Interviewer: The target is a sporulation initiation factor Spo0A C-terminal domain-containing protein from Eubacteriales: MKEITELIHSLGIRATYIGYQYLRYALLLCLKDENYILFVWKWLYGDVAQHFGKTRSSVERALRTVVTACWNYGNRDLLHNIAGYHLDQCPAVGEFIAILYHHLEDNTNEI

The starting antibody Fv, with heavy (HC) and light (LC) chains each numbered sequentially, is: VH: QVQLVQSGAEVKKPGSSVKVSCKASGGNFNMYYIIWVRQAPGQGLEWMGRILPALDDTNYAQKFQGRVTITADKSTTTAYMELSSLRSEDTAVYYCARSEIGRRSRALFDWGQGTLVTVSS VL: DIQMTQSPSTLSASVGDRVTITCRASQSIDDDLAWYQQKPGKAPKLLIYKASTLQSGVPSRFSGSGSGTEFTLTISSLQPDDFATYYCQQGYSSKLTFGQGTKLEIK

Folding the sequences together gives this model.
Amino acid sequence: MKEITELIHSLGIRATYIGYQYLRYALLLCLKDENYILFVWKWLYGDVAQHFGKTRSSVERALRTVVTACWNYGNRDLLHNIAGYHLDQCPAVGEFIAILYHHLEDNTNEI
Amino acid sequence: QVQLVQSGAEVKKPGSSVKVSCKASGGNFNMYYIIWVRQAPGQGLEWMGRILPALDDTNYAQKFQGRVTITADKSTTTAYMELSSLRSEDTAVYYCARSEIGRRSRALFDWGQGTLVTVSS
Amino acid sequence: DIQMTQSPSTLSASVGDRVTITCRASQSIDDDLAWYQQKPGKAPKLLIYKASTLQSGVPSRFSGSGSGTEFTLTISSLQPDDFATYYCQQGYSSKLTFGQGTKLEIK
Repeated sequence: MKEITELIHSLGIRATYIGYQYLRYALLLCLKDENYILFVWKWLYGDVAQHFGKTRSSVERALRTVVTACWNYGNRDLLHNIAGYHLDQCPAVGEFIAILYHHLEDNTNEI
Repeated sequence: QVQLVQSGAEVKKPGSSVKVSCKASGGNFNMYYIIWVRQAPGQGLEWMGRILPALDDTNYAQKFQGRVTITADKSTTTAYMELSSLRSEDTAVYYCARSEIGRRSRALFDWGQGTLVTVSS
Repeated sequence: DIQMTQSPSTLSASVGDRVTITCRASQSIDDDLAWYQQKPGKAPKLLIYKASTLQSGVPSRFSGSGSGTEFTLTISSLQPDDFATYYCQQGYSSKLTFGQGTKLEIK
């Protein structure tokens, strides 16, 4: 868990974003079951929305804001490094989460 | 198998507070909720709230909002429920229970043994 | 909040009987319904989750069915150990709620 928070902060994502907590929970879900990466709208946004008592749409919008903020104002160099490939433009929310998840999986003991 | 062991019974005066502990062993404390449920004598089960310790993220039943505080210590894998401004109707057995995050629904797979809190003058 | 209503409140039955307990939700909860058994002085025990999935170690005479707003718990052949109070619980909402309970008594 500490590794999720450290990664998010190192990317320049602040706790003041509504999507900050959504991202932390989303990454926990992916670490428990990687299929969340495959079923982003139905599973991932659905379960994040359920946890926080929100809608899928509001979760997606808040996460997109976080991703856009990371791209425009955060540590884009770190994002490229952990992705292992060049990003020509701001990634979609699902791709962003997948990048972070795979980095955490490679560096995190079984939870 | 996750095991949940709760602190012992307490007798409290009206207007005071109680803090019940719930020590978890087994499983991954970062991957489950700790849920608090109470049961007054002869009554049904009443959800009070829950915490996801991994994120220090709480949600409380409206009835208890402002009176209940649920916390967790990840280093000791222990959750706490504190209920303030106690009244006689708060006399109940207080249970902690475990639910997993994700697709298994929020079923309560493991339960503590319960803690009787008696509120009397 | 999602209200859960059980029926009957009390059920008298004999060993060997087939019994059915019903749980209704005030709105659709898909299949996010669990059933618990509680004996006096003990914590509840999970029997069924996701409406129909039997928890490990629970006898196969217990079964659950339903989706949406109406759910049933069935005991196919009642045993002496089954006299207890039964609760349903929805896990669809971020705020959990329980049915009021069904007391299953020996006839």

Designer: Every structure and binding effect we discuss is computed rather than measured.

Interviewer: LC S94Y changes a CDR-L3 serine that grazes target Gln50, His51 and Gly53. Is predicted binding stronger or weaker?

Designer: Weaker. The tyrosine only brushes target His51. HC Arg50 gains a hydrogen bond to that histidine, but LC Gly91 loses its backbone bond to target Gln50. The ring may be too bulky for this loop, and the starting design stays.

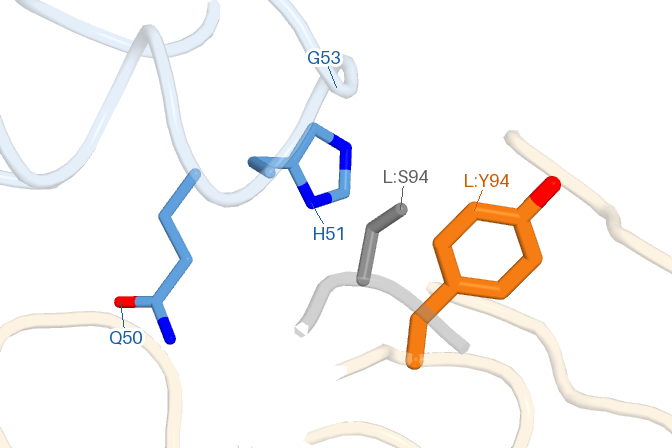
LC S94Y beside target Gln50, His51 and Gly53, with the old side chain gray, the new one orange and target residues blue. The close-ups each come from a single predicted structure, whose polar contacts are dashed; the text counts only contacts that most of the models share.

Interviewer: If we swap in LC S94N at the same serine, does the modelled hold change?

Designer: Yes, it improves, making this the running best. Asparagine keeps the serine's faint contacts and also grazes target Phe52. A modest polar side chain may fit better, though such light contacts hardly explain the gain.

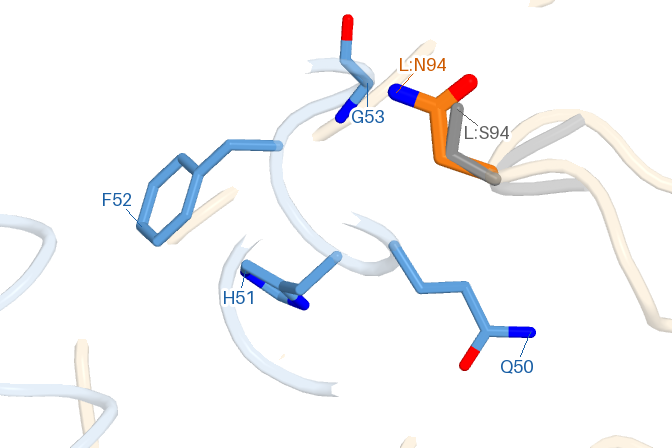
LC S94N beside target Gln50, His51, Phe52 and Gly53.

Interviewer: HC A54I enlarges a CDR-H2 alanine resting against target Met1. Does it leave predicted affinity intact?

Designer: No, it drops, so alanine stays. Isoleucine reaches target Leu28 as well as Met1, so the contacts don't explain the loss. Perhaps a branched side chain strains the loop.

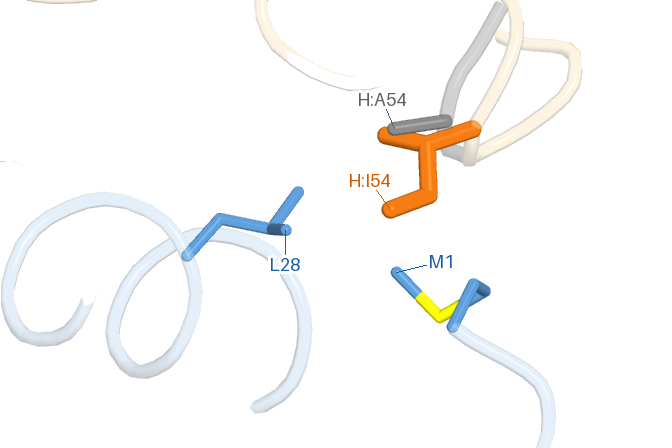
HC A54I near target Met1 and Leu28.

Interviewer: HC R106S shortens a CDR-H3 arginine lying against target Gln50. Is the prediction gain, loss or neutral?

Designer: Neutral, and the running best stands. Serine makes no lasting contact, but new hydrogen bonds may compensate, from HC Arg50 to target His51 and from the LC Ser93 backbone to target Gln50.

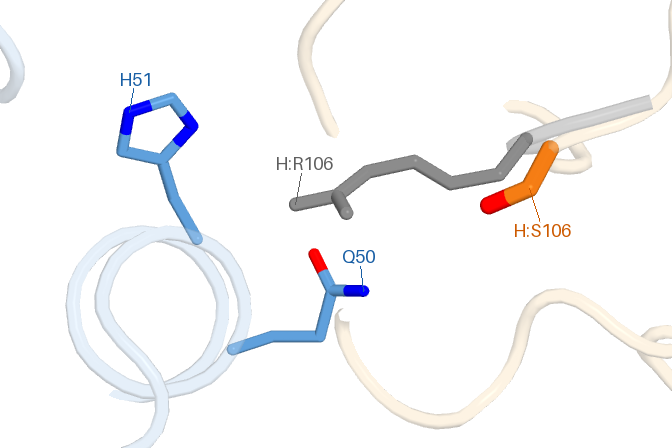
HC R106S near target Gln50 and His51.

Interviewer: Take HC R50F, G102L and R106K together. In CDR-H2, HC Arg50 hydrogen-bonds to the target's His51 backbone. In CDR-H3, HC Gly102 skims target Tyr25, Leu29, Tyr36 and Asp47, and HC Arg106 meets target Gln50. Is computed binding stronger or weaker?

Designer: Far weaker, so none is kept. The mutant cannot be placed reliably on the target, leaving no contacts to interpret. Leucine might crowd the glycine's space, and phenylalanine cannot supply arginine's hydrogen bond, but no single mutation can be blamed.

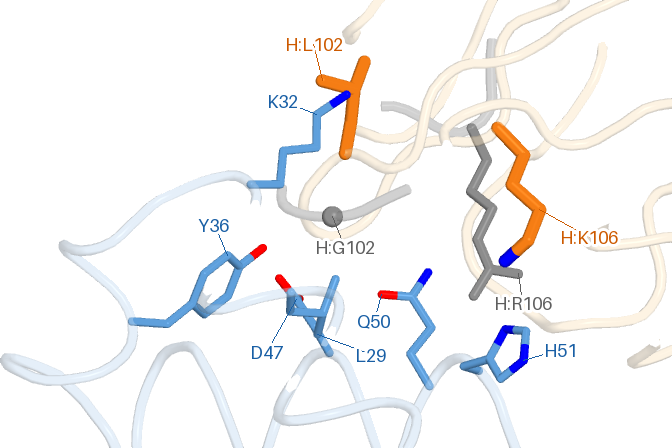
HC G102L and R106K with target Leu29, Lys32, Tyr36, Asp47, Gln50 and His51.

Interviewer: HC Tyr33, in CDR-H1, hydrogen-bonds to target Tyr25 and His51 and leans on that histidine, whose backbone HC Arg50 engages. With HC Y33N and R50Y, is the predicted hold different?

Designer: Yes, it loosens, and both are dropped. The new tyrosine preserves the backbone bond and rests on target His51, but asparagine scarcely reaches that residue. Losing the HC Tyr33 contacts is a plausible cause, though the paired change cannot prove it.

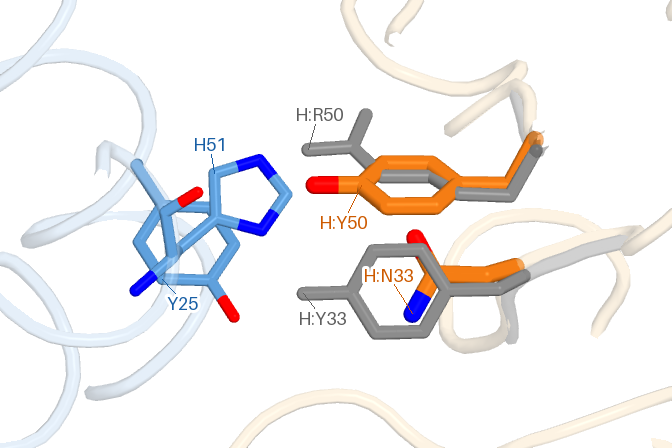
HC Y33N and R50Y beside target Tyr25 and His51.

Interviewer: HC Met31, in CDR-H1, lies against target Leu28, Leu31 and Lys32. HC Asp57, in CDR-H2, touches and hydrogen-bonds to target His51. Do HC M31F and D57H leave computed affinity unchanged?

Designer: No, it increases, and this becomes the running best. Phenylalanine covers the same largely nonpolar patch. Histidine keeps the aspartate's contacts, adding a hydrogen bond to target Gln21 and contact with Phe52. Elsewhere, HC Arg106 gains a salt bridge to target Asp47, HC Arg50 adds a bond to target His51, and HC Asn30 replaces HC Leu55 against target Met1. Either ring could be improving the fit.

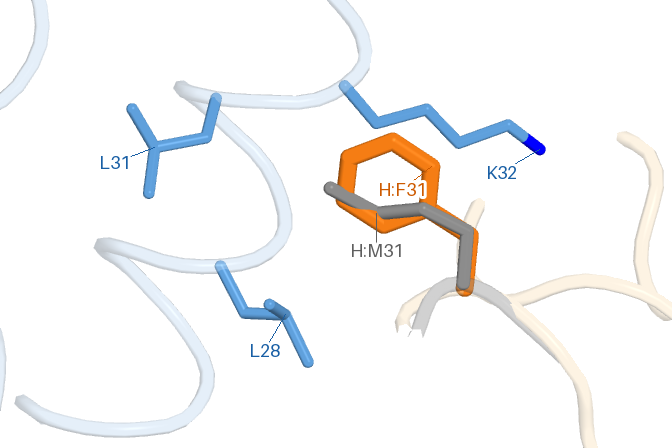
HC M31F beside target Leu28, Leu31 and Lys32.

Interviewer: HC R103H replaces a CDR-H3 arginine that rests on target Trp43 and bonds through its backbone to Tyr36 and Asp47. Predicted gain, loss or neutral?

Designer: Neutral, so the running best is unchanged. Histidine makes the same contacts, probably because backbone bonds need no particular side chain and either residue can lie against tryptophan.

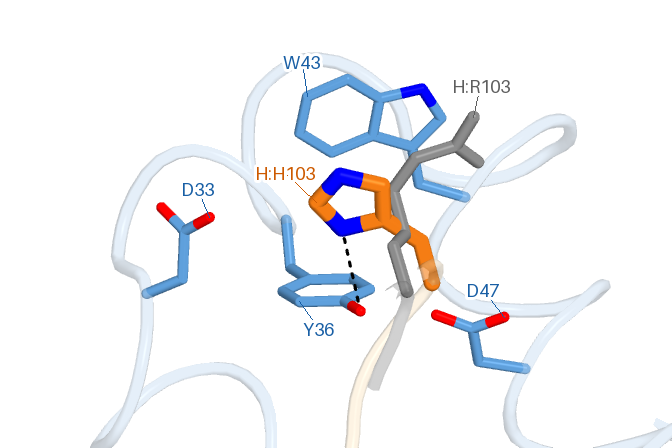
HC R103H with target Asp33, Tyr36, Trp43 and Asp47.

Interviewer: Now combine HC R103H with HC F29W and LC G91S. HC Phe29, in CDR-H1, has no persistent target contact, and LC Gly91, in CDR-L3, grazes target Gln50. Is modelled binding stronger or weaker?

Designer: Stronger, and all three enter the running best. HC His103 now adds side-chain hydrogen bonds and close contact with target Tyr36 and Asp47. The LC Ser91 backbone bonds to target Gln50, and HC Ser105 bonds to target Lys32, while HC Trp29 stays off the interface. Since histidine alone is neutral, its companions may help by reshaping the loops, but their shares are unknown.

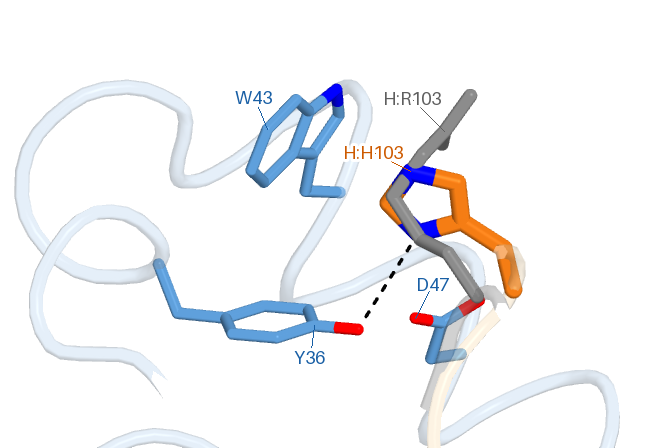
HC R103H with target Tyr36, Trp43 and Asp47.

Interviewer: HC Y33I, H57S and R106S replace the tyrosine bonded to target Tyr25 and His51, the histidine bonded to target Gln21 and His51, and the arginine paired with target Asp47. Does the predicted grip change?

Designer: Yes, it weakens greatly, and the mutant is set aside. HC Ile33 and Ser57 only brush target His51, and HC Ser106 has no stable contact. HC His103 also loses contacts with target Tyr36 and Trp43, although the HC Gly102 backbone gains a bond to target Tyr25. Shortening several contact residues at once probably removes too much support.

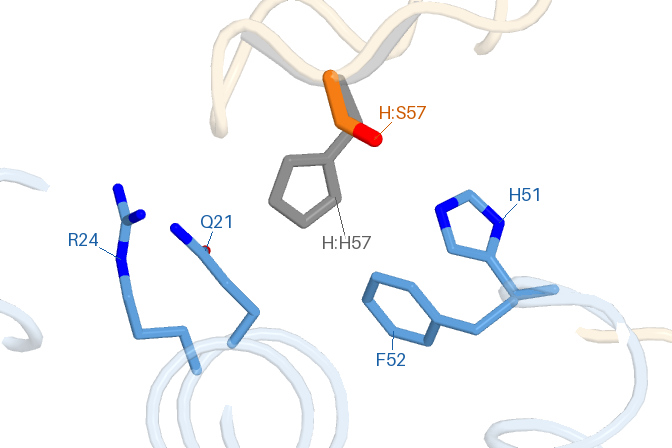
HC H57S near target Gln21, Arg24, His51 and Phe52.

Interviewer: HC Y33T alone replaces that tyrosine at target Tyr25 and His51. Is expected affinity intact?

Designer: No, it drops, so tyrosine stays. Threonine makes no steady contact, and HC His103 loses some interactions with target Tyr36 and Asp47, while LC Asn94 settles against target Gln50. Threonine has a hydroxyl too, but is probably too short to deliver it.

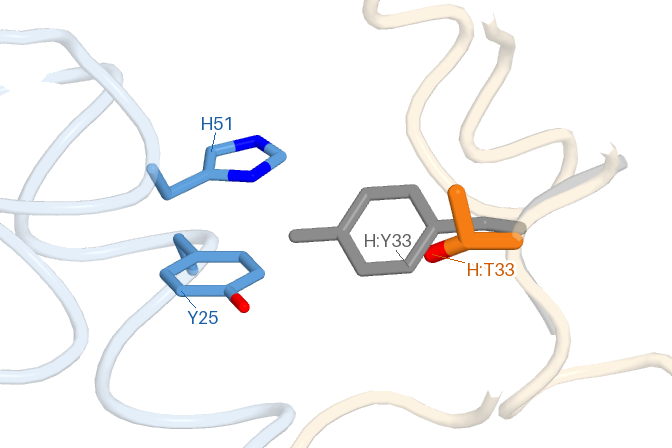
HC Y33T near target Tyr25 and His51.

Interviewer: HC H57L replaces the histidine that bonds to target Gln21 and His51 and lies against His51 and Phe52. How would you label the prediction: gain, loss or neutral?

Designer: Neutral, and histidine is retained. Leucine gives up the hydrogen bonds but still touches both target rings. The HC Leu55 backbone gains a bond to target Arg24, while HC Leu52 leaves target His51. Filling this space may matter more than hydrogen bonding.

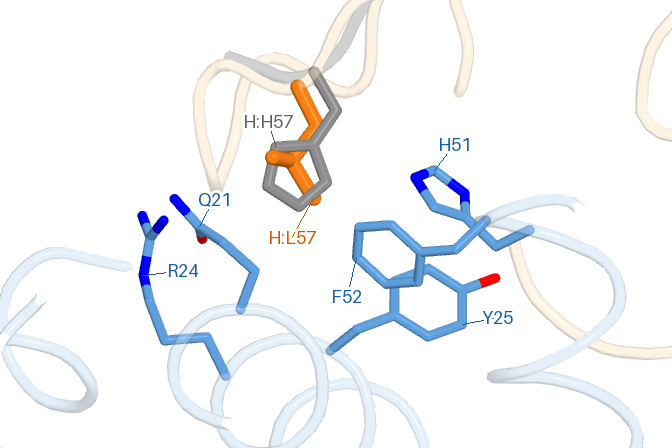
HC H57L with target Gln21, Arg24, Tyr25, His51 and Phe52.

Interviewer: HC S105F changes the CDR-H3 serine that hydrogen-bonds to target Lys32. Stronger or weaker in the prediction?

Designer: Neither; it is about equal, so serine stays. Phenylalanine lies along the lysine, and HC His103 no longer presses on target Tyr36. Nonpolar contact may roughly repay the lost bond.

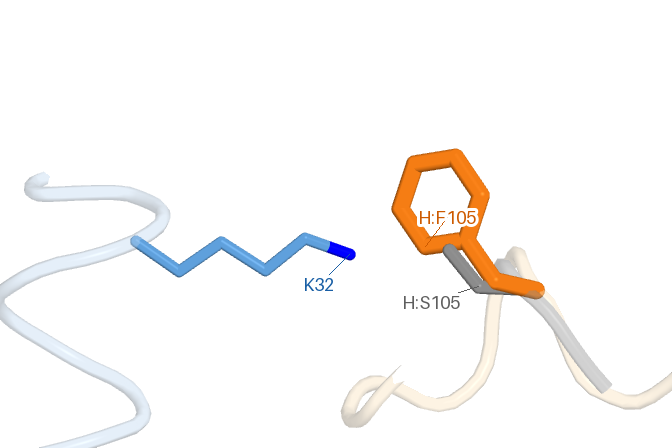
HC S105F beside target Lys32.

Interviewer: In CDR-H1, HC Asn30 touches target Met1, and HC Phe31 covers target Leu28, Leu31 and Lys32. In CDR-H2, HC Leu52 meets target Tyr25, Leu28 and His51. If we swap in HC N30M, F31W and L52W, does the computed hold differ?

Designer: Yes, it falls sharply, and none is carried forward. HC Met30 shifts to target Leu28, HC Trp31 misses target Leu31, and HC Trp52 adds target Met1. HC Leu55 trades target Tyr25 and Leu28 for Met1, and HC His57 loses target Gln21, though LC Asn94 gains contact with target Gln50. The combined bulk may disrupt an already snug patch.

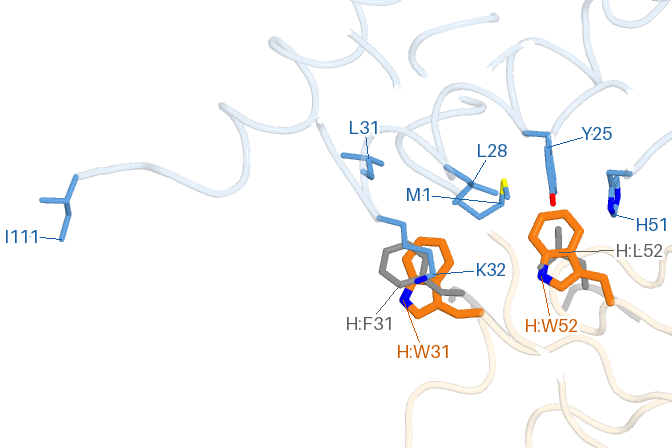
HC L52W and F31W with target Met1, Tyr25, Leu28, Leu31, Lys32 and His51.

Interviewer: HC Y33K puts lysine in place of the tyrosine bonded to target Tyr25 and His51. Does predicted affinity stay intact?

Designer: Yes, it is about the same, and the running best keeps tyrosine. Lysine retains only a hydrogen bond to target His51. Set beside threonine, this suggests that reaching that histidine with a polar tip matters more than having a ring.

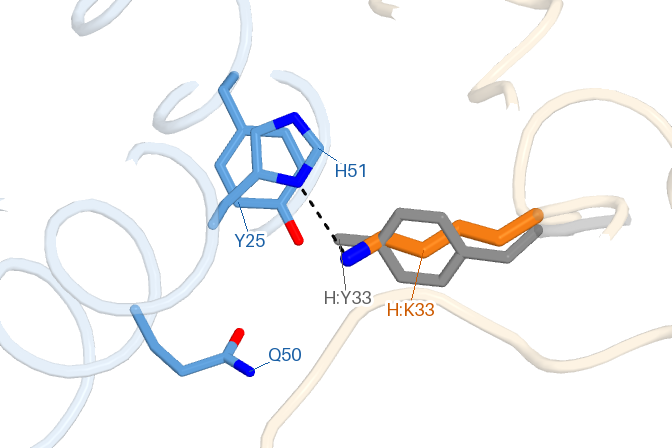
HC Y33K near target Tyr25, Gln50 and His51.

Interviewer: HC F31D replaces the ring on target Leu28, Leu31 and Lys32. It comes with LC S93H, at a CDR-L3 serine whose backbone bonds to target Gln50. Computed gain, loss or neutral?

Designer: A large loss, so neither is kept. LC His93 preserves the backbone bond, but the aspartate touches only target Lys32. HC Asn30, Leu52 and Ser105 lose their contacts with target Met1, Leu28 and Lys32, respectively. A charge facing leucines is the likelier cause, although the mutations are not separated.

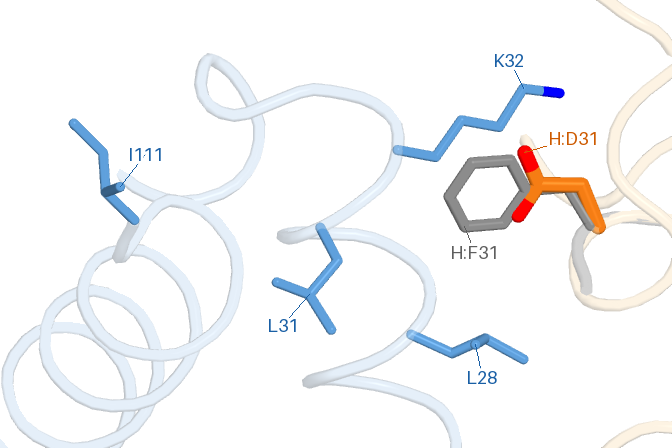
HC F31D near target Leu28, Leu31, Lys32 and Ile111.

Interviewer: Consider HC L52I, HC R104K and LC N94L. HC Leu52 meets target Tyr25, Leu28 and His51, HC Arg104 in CDR-H3 grazes target Asp33, and LC Asn94 now bonds to the target's His51 backbone. Is predicted binding stronger or weaker?

Designer: Much weaker, so the running best stands. Isoleucine keeps only target Tyr25, lysine has no lasting contact, and leucine trades the hydrogen bond for contact with target His51 and Phe52. Some contacts appear elsewhere, but HC His57 and His103 lose hydrogen bonds and HC Ile101 no longer rests on target Lys32. Altered branching and lost polarity could both contribute.

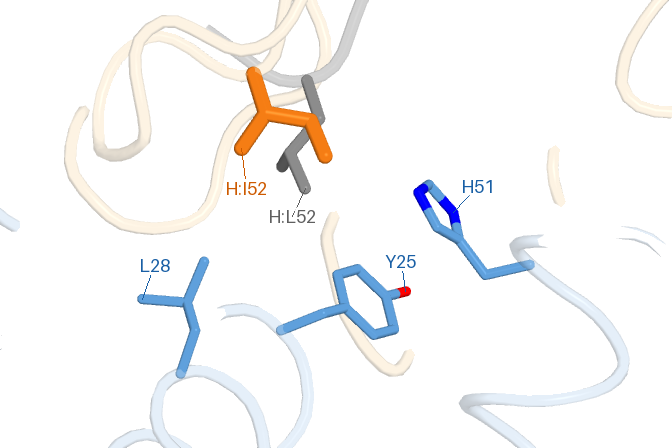
HC L52I beside target Tyr25, Leu28 and His51.

Interviewer: Which design is best overall?

Designer: The one carrying HC F29W, M31F, D57H and R103H with LC G91S and S94N. It is predicted to bind far better than the start, with a confidently modelled interface: VH: QVQLVQSGAEVKKPGSSVKVSCKASGGNWNFYYIIWVRQAPGQGLEWMGRILPALDHTNYAQKFQGRVTITADKSTTTAYMELSSLRSEDTAVYYCARSEIGHRSRALFDWGQGTLVTVSS VL: DIQMTQSPSTLSASVGDRVTITCRASQSIDDDLAWYQQKPGKAPKLLIYKASTLQSGVPSRFSGSGSGTEFTLTISSLQPDDFATYYCQQSYSNKLTFGQGTKLEIK

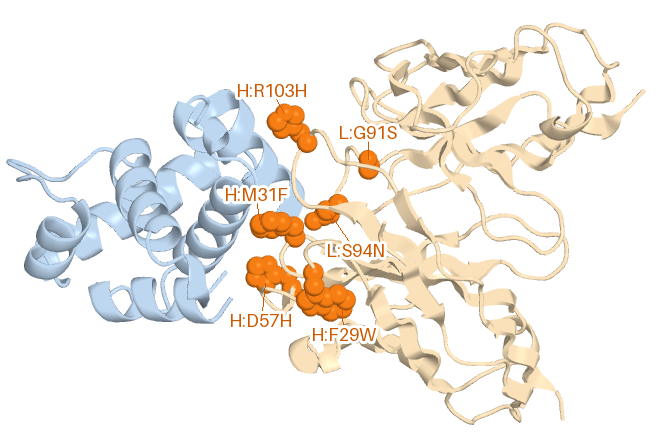
The final complex, with the target pale blue, the binder pale orange and side chains that differ from the start as orange spheres.

Interviewer: What does this target want from a binder?

Designer: The predictions favor surrounding target His51. That means a long hydrogen-bonding side chain at HC 33, either tyrosine or lysine, and histidine or leucine at HC 57 to reach target Phe52 as well. HC Arg50 and LC Asn94 bond to the His51 backbone, while the backbone of LC 91 to 93 holds target Gln50.

Over target Tyr25, Leu28, Leu29 and Leu31, they favor fitted nonpolar residues: HC Phe31, Leu52, Leu55 and Ile101. HC His103 meets target Tyr36, Trp43 and Asp47, though alone it only matches arginine. HC Glu100 and Arg106 form salt bridges with target Lys32 and Asp47, respectively. HC 105 tolerates phenylalanine, and HC 106 tolerates serine in an earlier design lacking that bridge.

The predictions disfavor a short side chain at HC 33, isoleucine at HC 54 and tyrosine at LC 94. Combined mutants also warn, less certainly, against charge at HC 31, reshaping HC Leu52, crowding the nonpolar patch with tryptophans and enlarging HC Gly102.